User: The target is a bacterial Rrf2 family transcriptional regulator.

Target sequence: MQVSHKTDYSFKIILYLSGFYPEGTAQIKQIADSQDIPKKFLEQILLLLKKGGFVSSKQGPRGGYFLTKAPAEISVGDVVRFVEGPIHPISCIAPGAEESCSFSSVCVFRDVWKDVETAISRVIDTLTFSDLLEREKKRRERFVIDYQI

Starting minibinder: SREELARRRKRVAEQLYEQLLDSARQKNRIRREAKESGDFAGGRRRVEAVKATFRAQEEAAKRRIRELKAQ

Backbone model:
Amino acid sequence: MQVSHKTDYSFKIILYLSGFYPEGTAQIKQIADSQDIPKKFLEQILLLLKKGGFVSSKQGPRGGYFLTKAPAEISVGDVVRFVEGPIHPISCIAPGAEESCSFSSVCVFRDVWKDVETAISRVIDTLTFSDLLEREKKRRERFVIDYQI
Amino acid sequence: SREELARRRKRVAEQLYEQLLDSARQKNRIRREAKESGDFAGGRRRVEAVKATFRAQEEAAKRRIRELKAQ
Repeated sequence: MQVSHKTDYSFKIILYLSGFYPEGTAQIKQIADSQDIPKKFLEQILLLLKKGGFVSSKQGPRGGYFLTKAPAEISVGDVVRFVEGPIHPISCIAPGAEESCSFSSVCVFRDVWKDVETAISRVIDTLTFSDLLEREKKRRERFVIDYQI
Repeated sequence: SREELARRRKRVAEQLYEQLLDSARQKNRIRREAKESGDFAGGRRRVEAVKATFRAQEEAAKRRIRELKAQ
């Protein structure tokens, strides 16, 4: 499995906006500059995230983009499944794909890939953007402490 | 005062953290631009310049923190 640029940028956008939740907004230029995302991709991804119910926008001089859900209510898995679709390390374990491989009913490797899918899901479905904000805060605090010594 | 000196040291370290983030953003942008243009040698030179700038900022921050500790 390979995370697309679209998914990677989606993580960055949602994490950035998480810092403004619940009251703040960020304009496209703020997001593009802070996350180093090419503006044309940023516009496409923001539209995608609006369709997914993760973000919305306000018009006006204090307008911009904001999260529509609390960071604690958004898992990494929610974003991955929205942007990439279901997580299947190999195509033959996708729902409805049992017939895509002649050996699907007897393949011992299929069990291995189901275990990998389960392990991935456990990690990404229990990790929220609130958790990621806390990790970012602790990393900053650790850095500041290390240089004060 | 001791508290004021501690606050100044903290601000210096916090500024360096922001400079680290800016350095990372610059390197990412340079690498993306090099991939789009095919100018990988130019990209490597620009990345090395960004690294050198950050190293200088880090050394200046370390020096400033040492000075504040000595007061």

All structures and effects on binding here are computed predictions rather than measurements.

Would swapping the starting binder for the Val47 to Ile mutant improve predicted binding?

Expert: No, it's a lateral change. Neither side chain at this second-helix position keeps contact with the target, though binder Lys69 loses its packing against target Ile149. The starting design remains the incumbent.

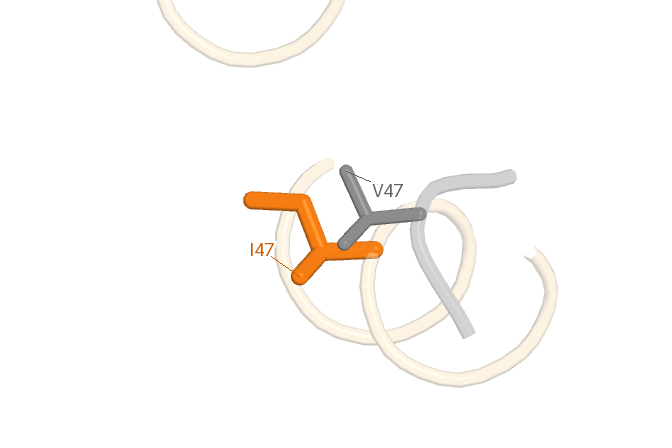
Val47 to Ile, with the old side chain gray and the new orange; target residues, blue in these close-ups, are too distant to appear. Here and below, any dashes link polar atoms that lie close in one sampled model; some don't hold up in repeat predictions, and the text doesn't count them.

User: Quick check on Glu14 to Ile with Leu16 to Phe: gain, loss, or wash?

Expert: A large predicted loss. In the incumbent, first-helix Glu14 rests against target Val144, and Leu16 against target Phe143 and Tyr147. The mutant has no reliable modelled placement, so the cause is unclear.

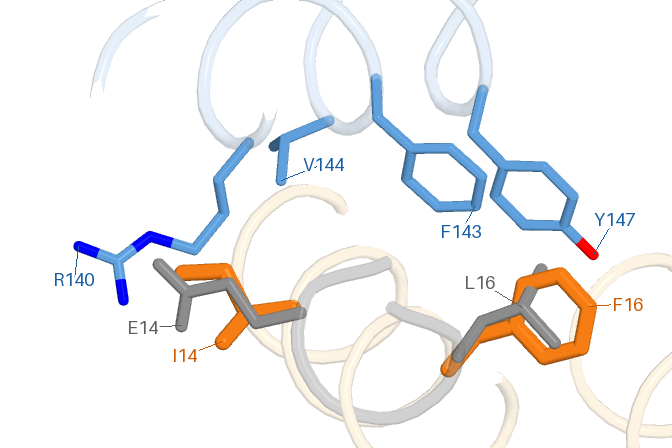
Glu14 to Ile and Leu16 to Phe, with target Arg140, Phe143, Val144 and Tyr147.

User: How does binding shift, if at all, with Arg9 to Ala?

Expert: It isn't predicted to shift. Both side chains only graze target Gln148, so there is apparently little to lose.

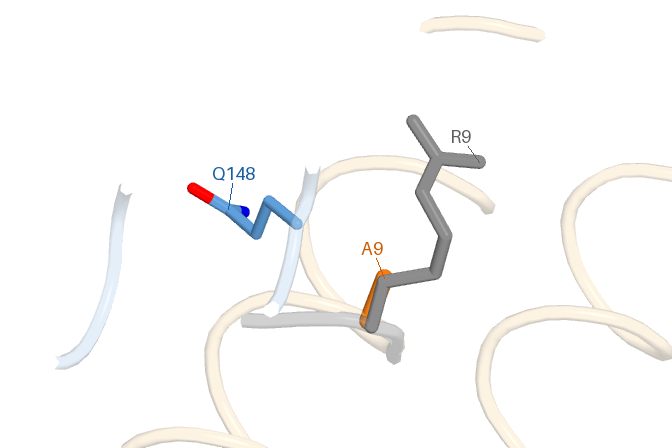
Arg9 to Ala, with target Gln148.

User: Does Arg32 to His weaken or strengthen the association?

Expert: It strengthens it in the prediction, making this the incumbent. Arginine bonds to target Asp36 through both a salt bridge and the backbone, and touches Pro38. Histidine instead packs against and hydrogen-bonds to target His5, while binder Arg25 and Arg29 gain contact with target Gln35 and Pro38, respectively. A ring may suit this spot better.

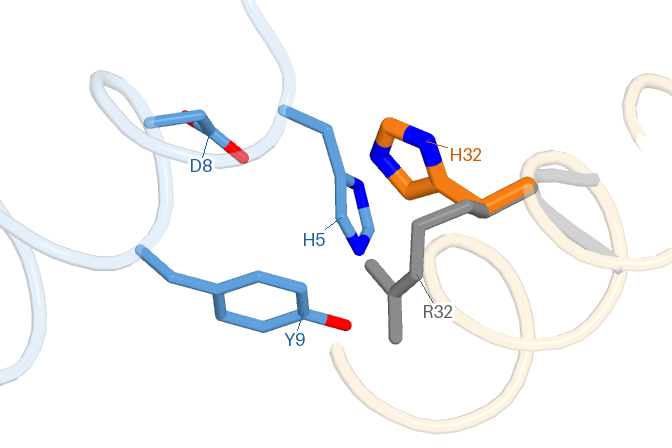
Arg32 to His, with the old binder overlaid on the new pose near target His5, Asp8 and Tyr9.

User: Would Arg25 to Tyr with Gln26 to Glu improve on the incumbent?

Expert: No, it's a large predicted setback, with no dependable pose. Arg25 normally hydrogen-bonds to the backbone of target Ser34, while Gln26 skims target Asp36. Losing that bond or placing an acid beside Asp36 could each be responsible.

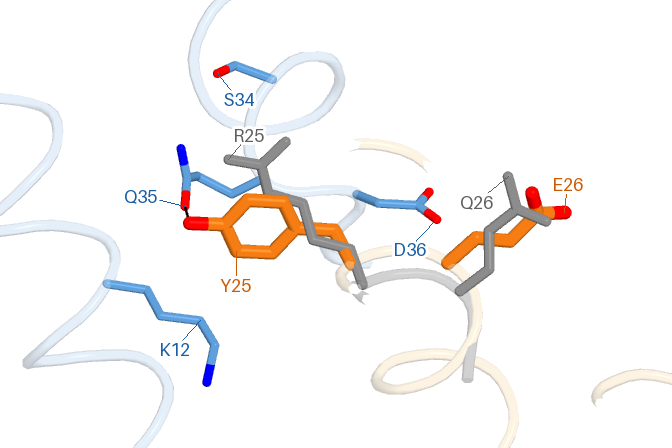
Arg25 to Tyr and Gln26 to Glu, with target Lys12, Ser34, Gln35 and Asp36.

User: Is Arg29 to Gln a gain, loss, or wash?

Expert: A large computed loss. Arg29 forms a salt bridge with target Asp36 and lies against Pro38; neutral glutamine hardly reaches Asp36. Binder His32 also lets go of target His5, and Arg25 of target Gln35, suggesting that Arg29 anchors the region.

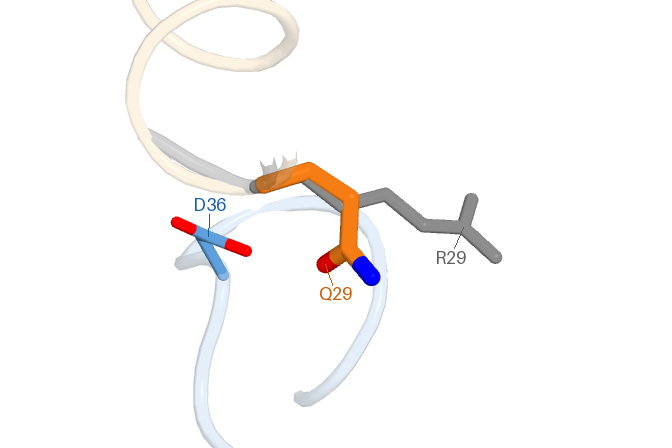
Arg29 to Gln, with the old binder overlaid on the new pose near target Asp36.

User: Which way, if any, does His32 to Ser move binding?

Expert: Downward, as modelled. Serine gives up the contacts with target His5 and finds no replacement, probably because it is too short. Binder Arg29 also comes off target Pro38.

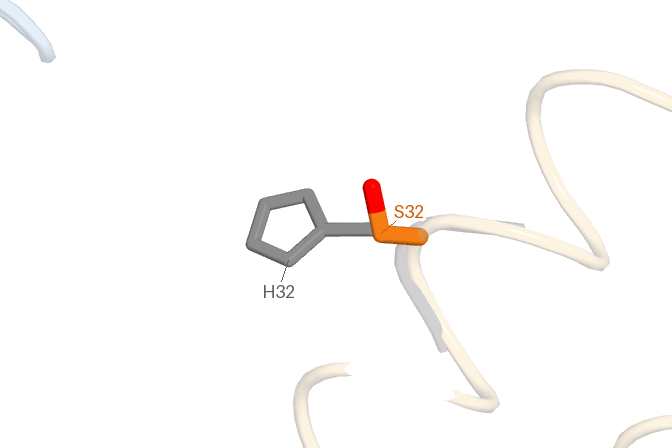
His32 to Ser, with the old binder overlaid on the new pose and no target residue close enough to draw.

User: Does Arg9 to Asn with His32 to Phe weaken or strengthen the association?

Expert: The pair is predicted to strengthen it and becomes the incumbent. Position 9 still only brushes target Gln148. Phenylalanine gives up the hydrogen bond to target His5 but nestles among His5, Tyr9, Pro38 and Phe41. That ring-rich patch plausibly favors a hydrophobic aromatic, although neither substitution is tested alone.

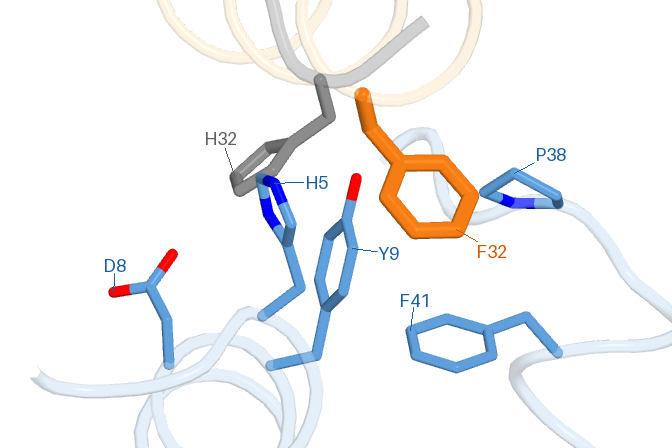
His32 to Phe, with target His5, Asp8, Tyr9, Pro38 and Phe41.

User: Would switching to the Arg2 to Gln mutant be an improvement?

Expert: No, it's a lateral move in the prediction. Neither residue, at the start of the first helix, engages the target consistently.

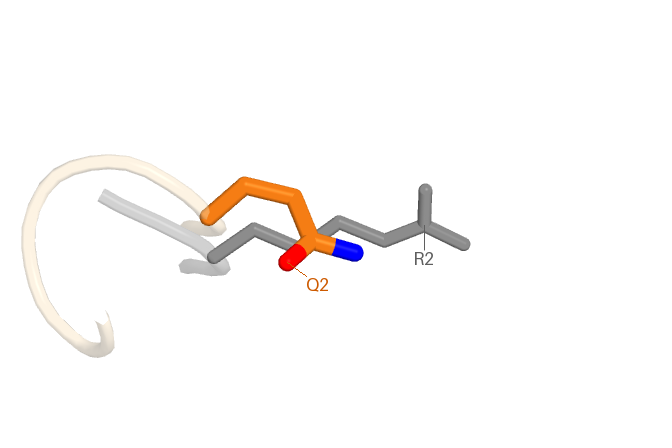
Arg2 to Gln, with no target residue close enough to draw.

User: Gain, loss, or wash for Arg25 to Lys?

Expert: A predicted loss. Lysine keeps the charge, the hydrogen bond to target Ser34's backbone and the packing against Gln35, so the contacts don't explain the drop.

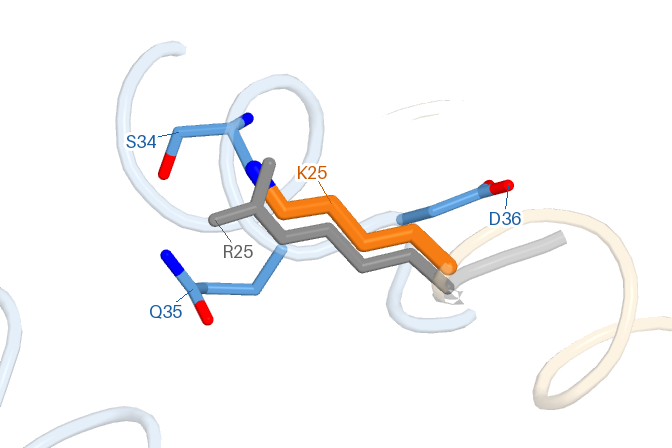
Arg25 to Lys, with target Ser34, Gln35 and Asp36.

User: How does binding respond to Gln26 to Arg with Phe54 to Trp?

Expert: It shifts upward in the prediction, and the incumbent takes both. Where glutamine skims target Asp36, arginine forms a salt bridge alongside that of binder Arg29. Second-helix Trp54 just reaches target Phe143, where phenylalanine has no steady contact, and binder Lys10 loses its packing on target Gln148. The new charge pair is a plausible cause, but its effect isn't isolated.

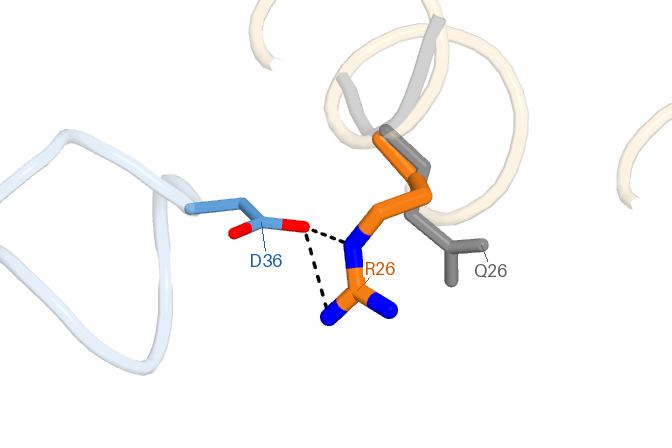
Gln26 to Arg, with target Asp36.

User: Is the association weaker or stronger with Asn9 to Arg and Asn28 to Tyr?

Expert: Stronger, as computed, so both carry forward. The restored Arg9 remains at the fringe of target Gln148. Asn28 hydrogen-bonds to target Tyr9, whereas tyrosine packs against target His5, Asp8 and Tyr9 and hydrogen-bonds to Asp8. A ring with a polar tip seems suited to this mixed surface, though the gain belongs to the pair. Binder Lys69 also packs against target Ile149 in this mutant.

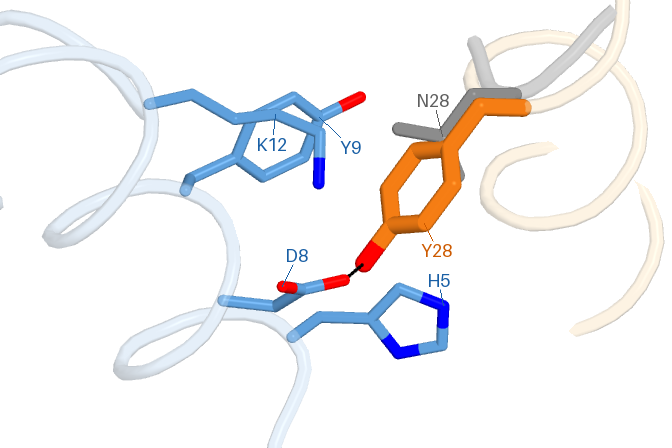
Asn28 to Tyr, with target His5, Asp8, Tyr9 and Lys12.

User: Would Ala13 to Val with Glu18 to Phe make a better binder?

Expert: No, it's a predicted setback. Valine extends alanine's contact with target Val144 to Phe143, Tyr147 and Ile149, but Phe18 merely leans on target Arg140, where glutamate forms a salt bridge. Binder Glu14, Tyr17 and Glu58 also lose contacts. Crowding, the missing charge, or both may outweigh the added packing.

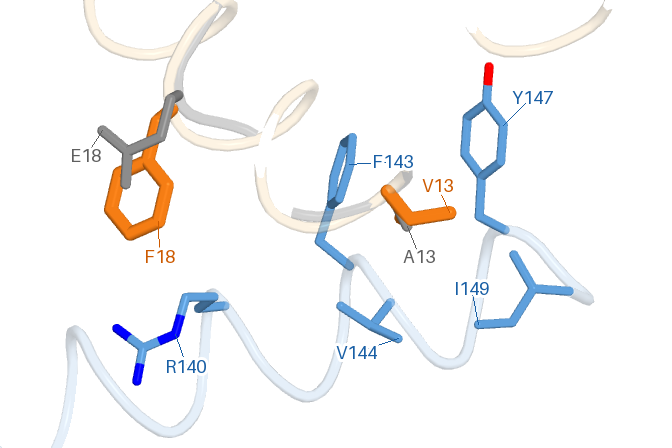
Ala13 to Val and Glu18 to Phe, with target Arg140, Phe143, Val144, Tyr147 and Ile149.

User: And Lys35 to Glu: gain, loss, or wash?

Expert: A predicted wash, so the incumbent stays. Lysine only grazes target His5, while glutamate hydrogen-bonds to it, as does binder Tyr28 in this mutant. Binder Tyr17 loses its hydrogen bond to target Glu136, perhaps offsetting those additions.

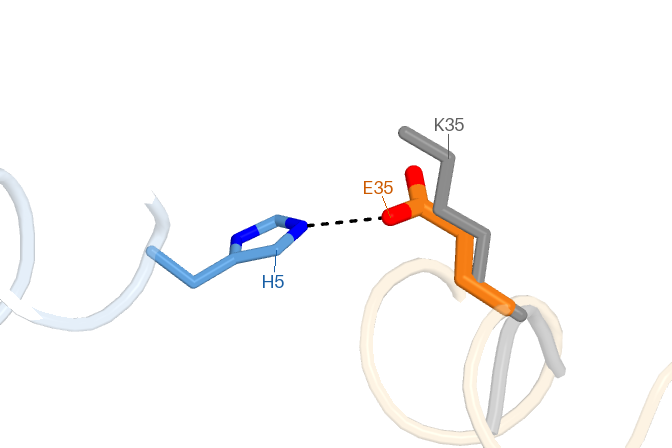
Lys35 to Glu, with target His5.

User: Does binding shift with Asp22 to Ser and Glu33 to Tyr?

Expert: It shifts sharply downward in the prediction, leaving no trustworthy pose. Asp22 has no lasting target contact and Glu33 scarcely meets target Pro38, so the contacts offer no explanation.

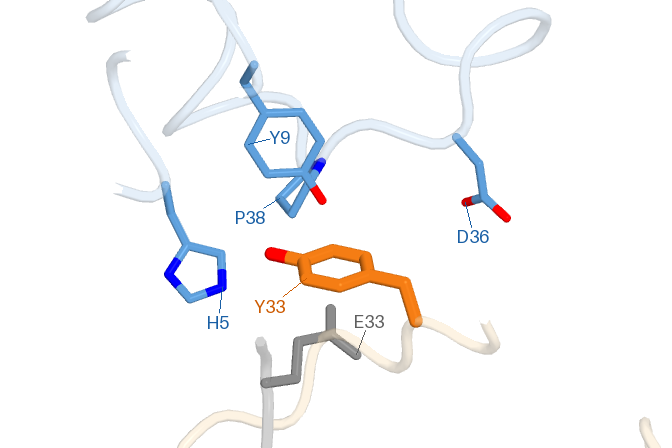
Glu33 to Tyr, with the mutant overlaid on the earlier pose near target His5, Tyr9, Asp36 and Pro38.

User: Does Glu18 to Gln with Arg29 to Tyr weaken or strengthen the association?

Expert: It's predicted to weaken it. The salt bridges to target Arg140 and Asp36 both disappear. Tyr29 settles against target Ile37 and Pro38, while binder Phe32 loses target Tyr9 and Pro38. Either missing charge could matter.

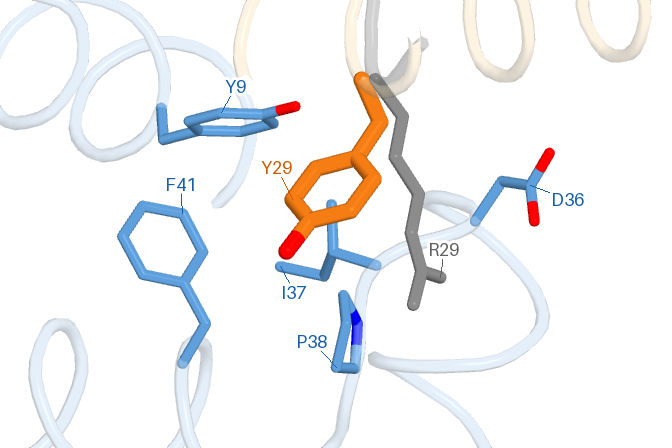
Arg29 to Tyr, with target Tyr9, Asp36, Ile37, Pro38 and Phe41.

User: Would Arg9 to His with Glu58 to Gly improve on the incumbent?

Expert: No, it's a computed setback. His9 sits more closely against target Gln148, but glycine gives up Glu58's hydrogen bond and packing with target Tyr147. Binder Lys62 and Ile65 also stop packing against that ring, despite new contacts from binder Ala13, Ala61 and the Lys62 backbone. Glycine may loosen the second helix too, though the substitutions aren't separated.

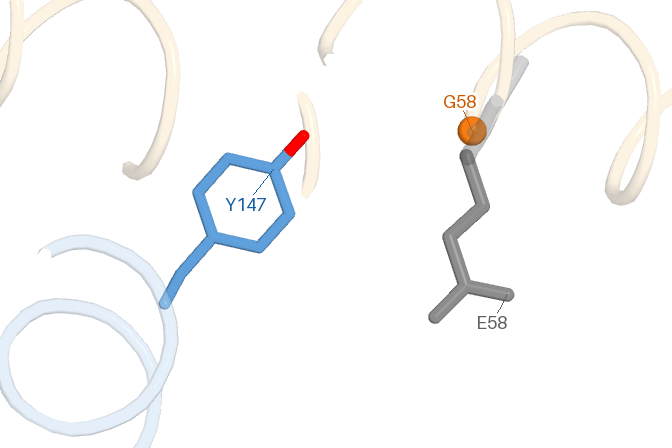
Glu58 to Gly, with target Tyr147.

User: Is Arg29 to Met a gain, loss, or wash?

Expert: A large predicted loss. Methionine packs against target Tyr9, Ile37 and Pro38 but cannot form the salt bridge with Asp36, and binder Phe32 loses target Tyr9 and Pro38. Together with the glutamine and tyrosine mutants, this suggests that packing cannot replace the charge here.

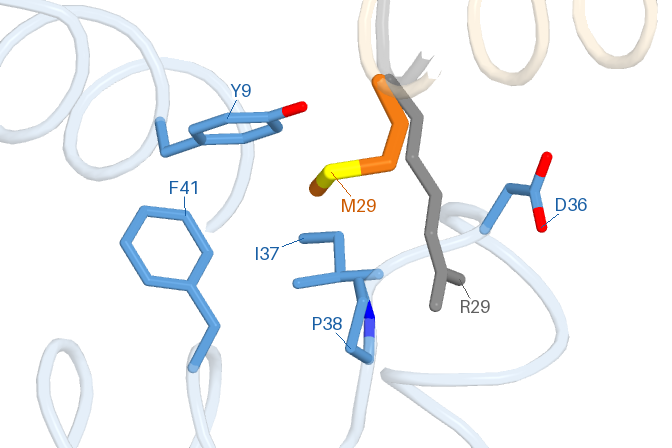
Arg29 to Met, with target Tyr9, Asp36, Ile37, Pro38 and Phe41.

User: How does binding shift, if at all, with Lys10 to Glu and Glu14 to Asn?

Expert: It isn't expected to shift, so neither is kept. Position 10 stays at the edge of target Val144 and Gln148. Asn14 trades glutamate's packing on Val144 for a hydrogen bond to target Arg140, apparently an even exchange.

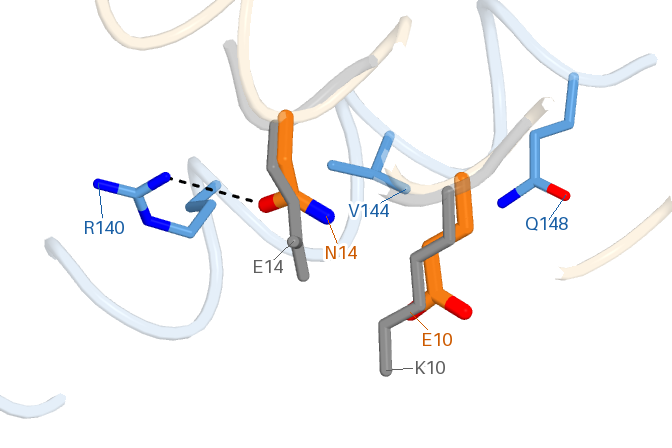
Lys10 to Glu and Glu14 to Asn, with target Arg140, Val144 and Gln148.

User: Which design is best overall, and what does this target want?

Expert: The best carries Gln26 to Arg, Asn28 to Tyr, Arg32 to Phe and Phe54 to Trp. It is predicted to bind far better than the start, with a confidently modelled interface.

Its sequence: SREELARRRKRVAEQLYEQLLDSARRKYRIRFEAKESGDFAGGRRRVEAVKATWRAQEEAAKRRIRELKAQ

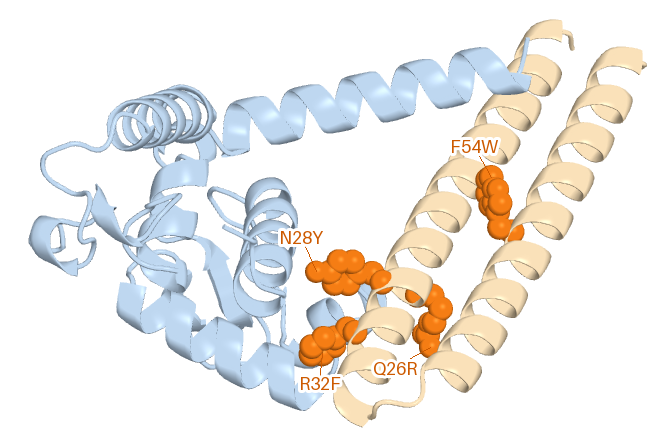
The final complex, with the target pale blue, the binder pale orange and side chains that differ from the start as orange spheres.

The predictions favor arginines around target Ser34 to Asp36, most clearly at binder positions 29 and 25, and probably at 26. They also favor aromatics beside target His5 and Tyr9: phenylalanine at binder position 32, reaching target Pro38 and Phe41, and tyrosine at 28, bonding to target Asp8.

Near the target's C-terminus, the favored design sets binder Ala13, Leu16, Tyr17, Leu20 and Ile65 against the hydrophobic patch of target Phe143, Val144 and Tyr147. Binder Glu18 pairs with target Arg140, and Glu58 hydrogen-bonds to target Tyr147; both glutamates look worth keeping, although they change only in double mutants.

The predictions argue against a neutral residue at binder position 29, lysine at 25, a small side chain at 32, and trading salt bridges for extra packing. Positions 2, 9 and 47 tolerate the single substitutions tried but gain nothing from them.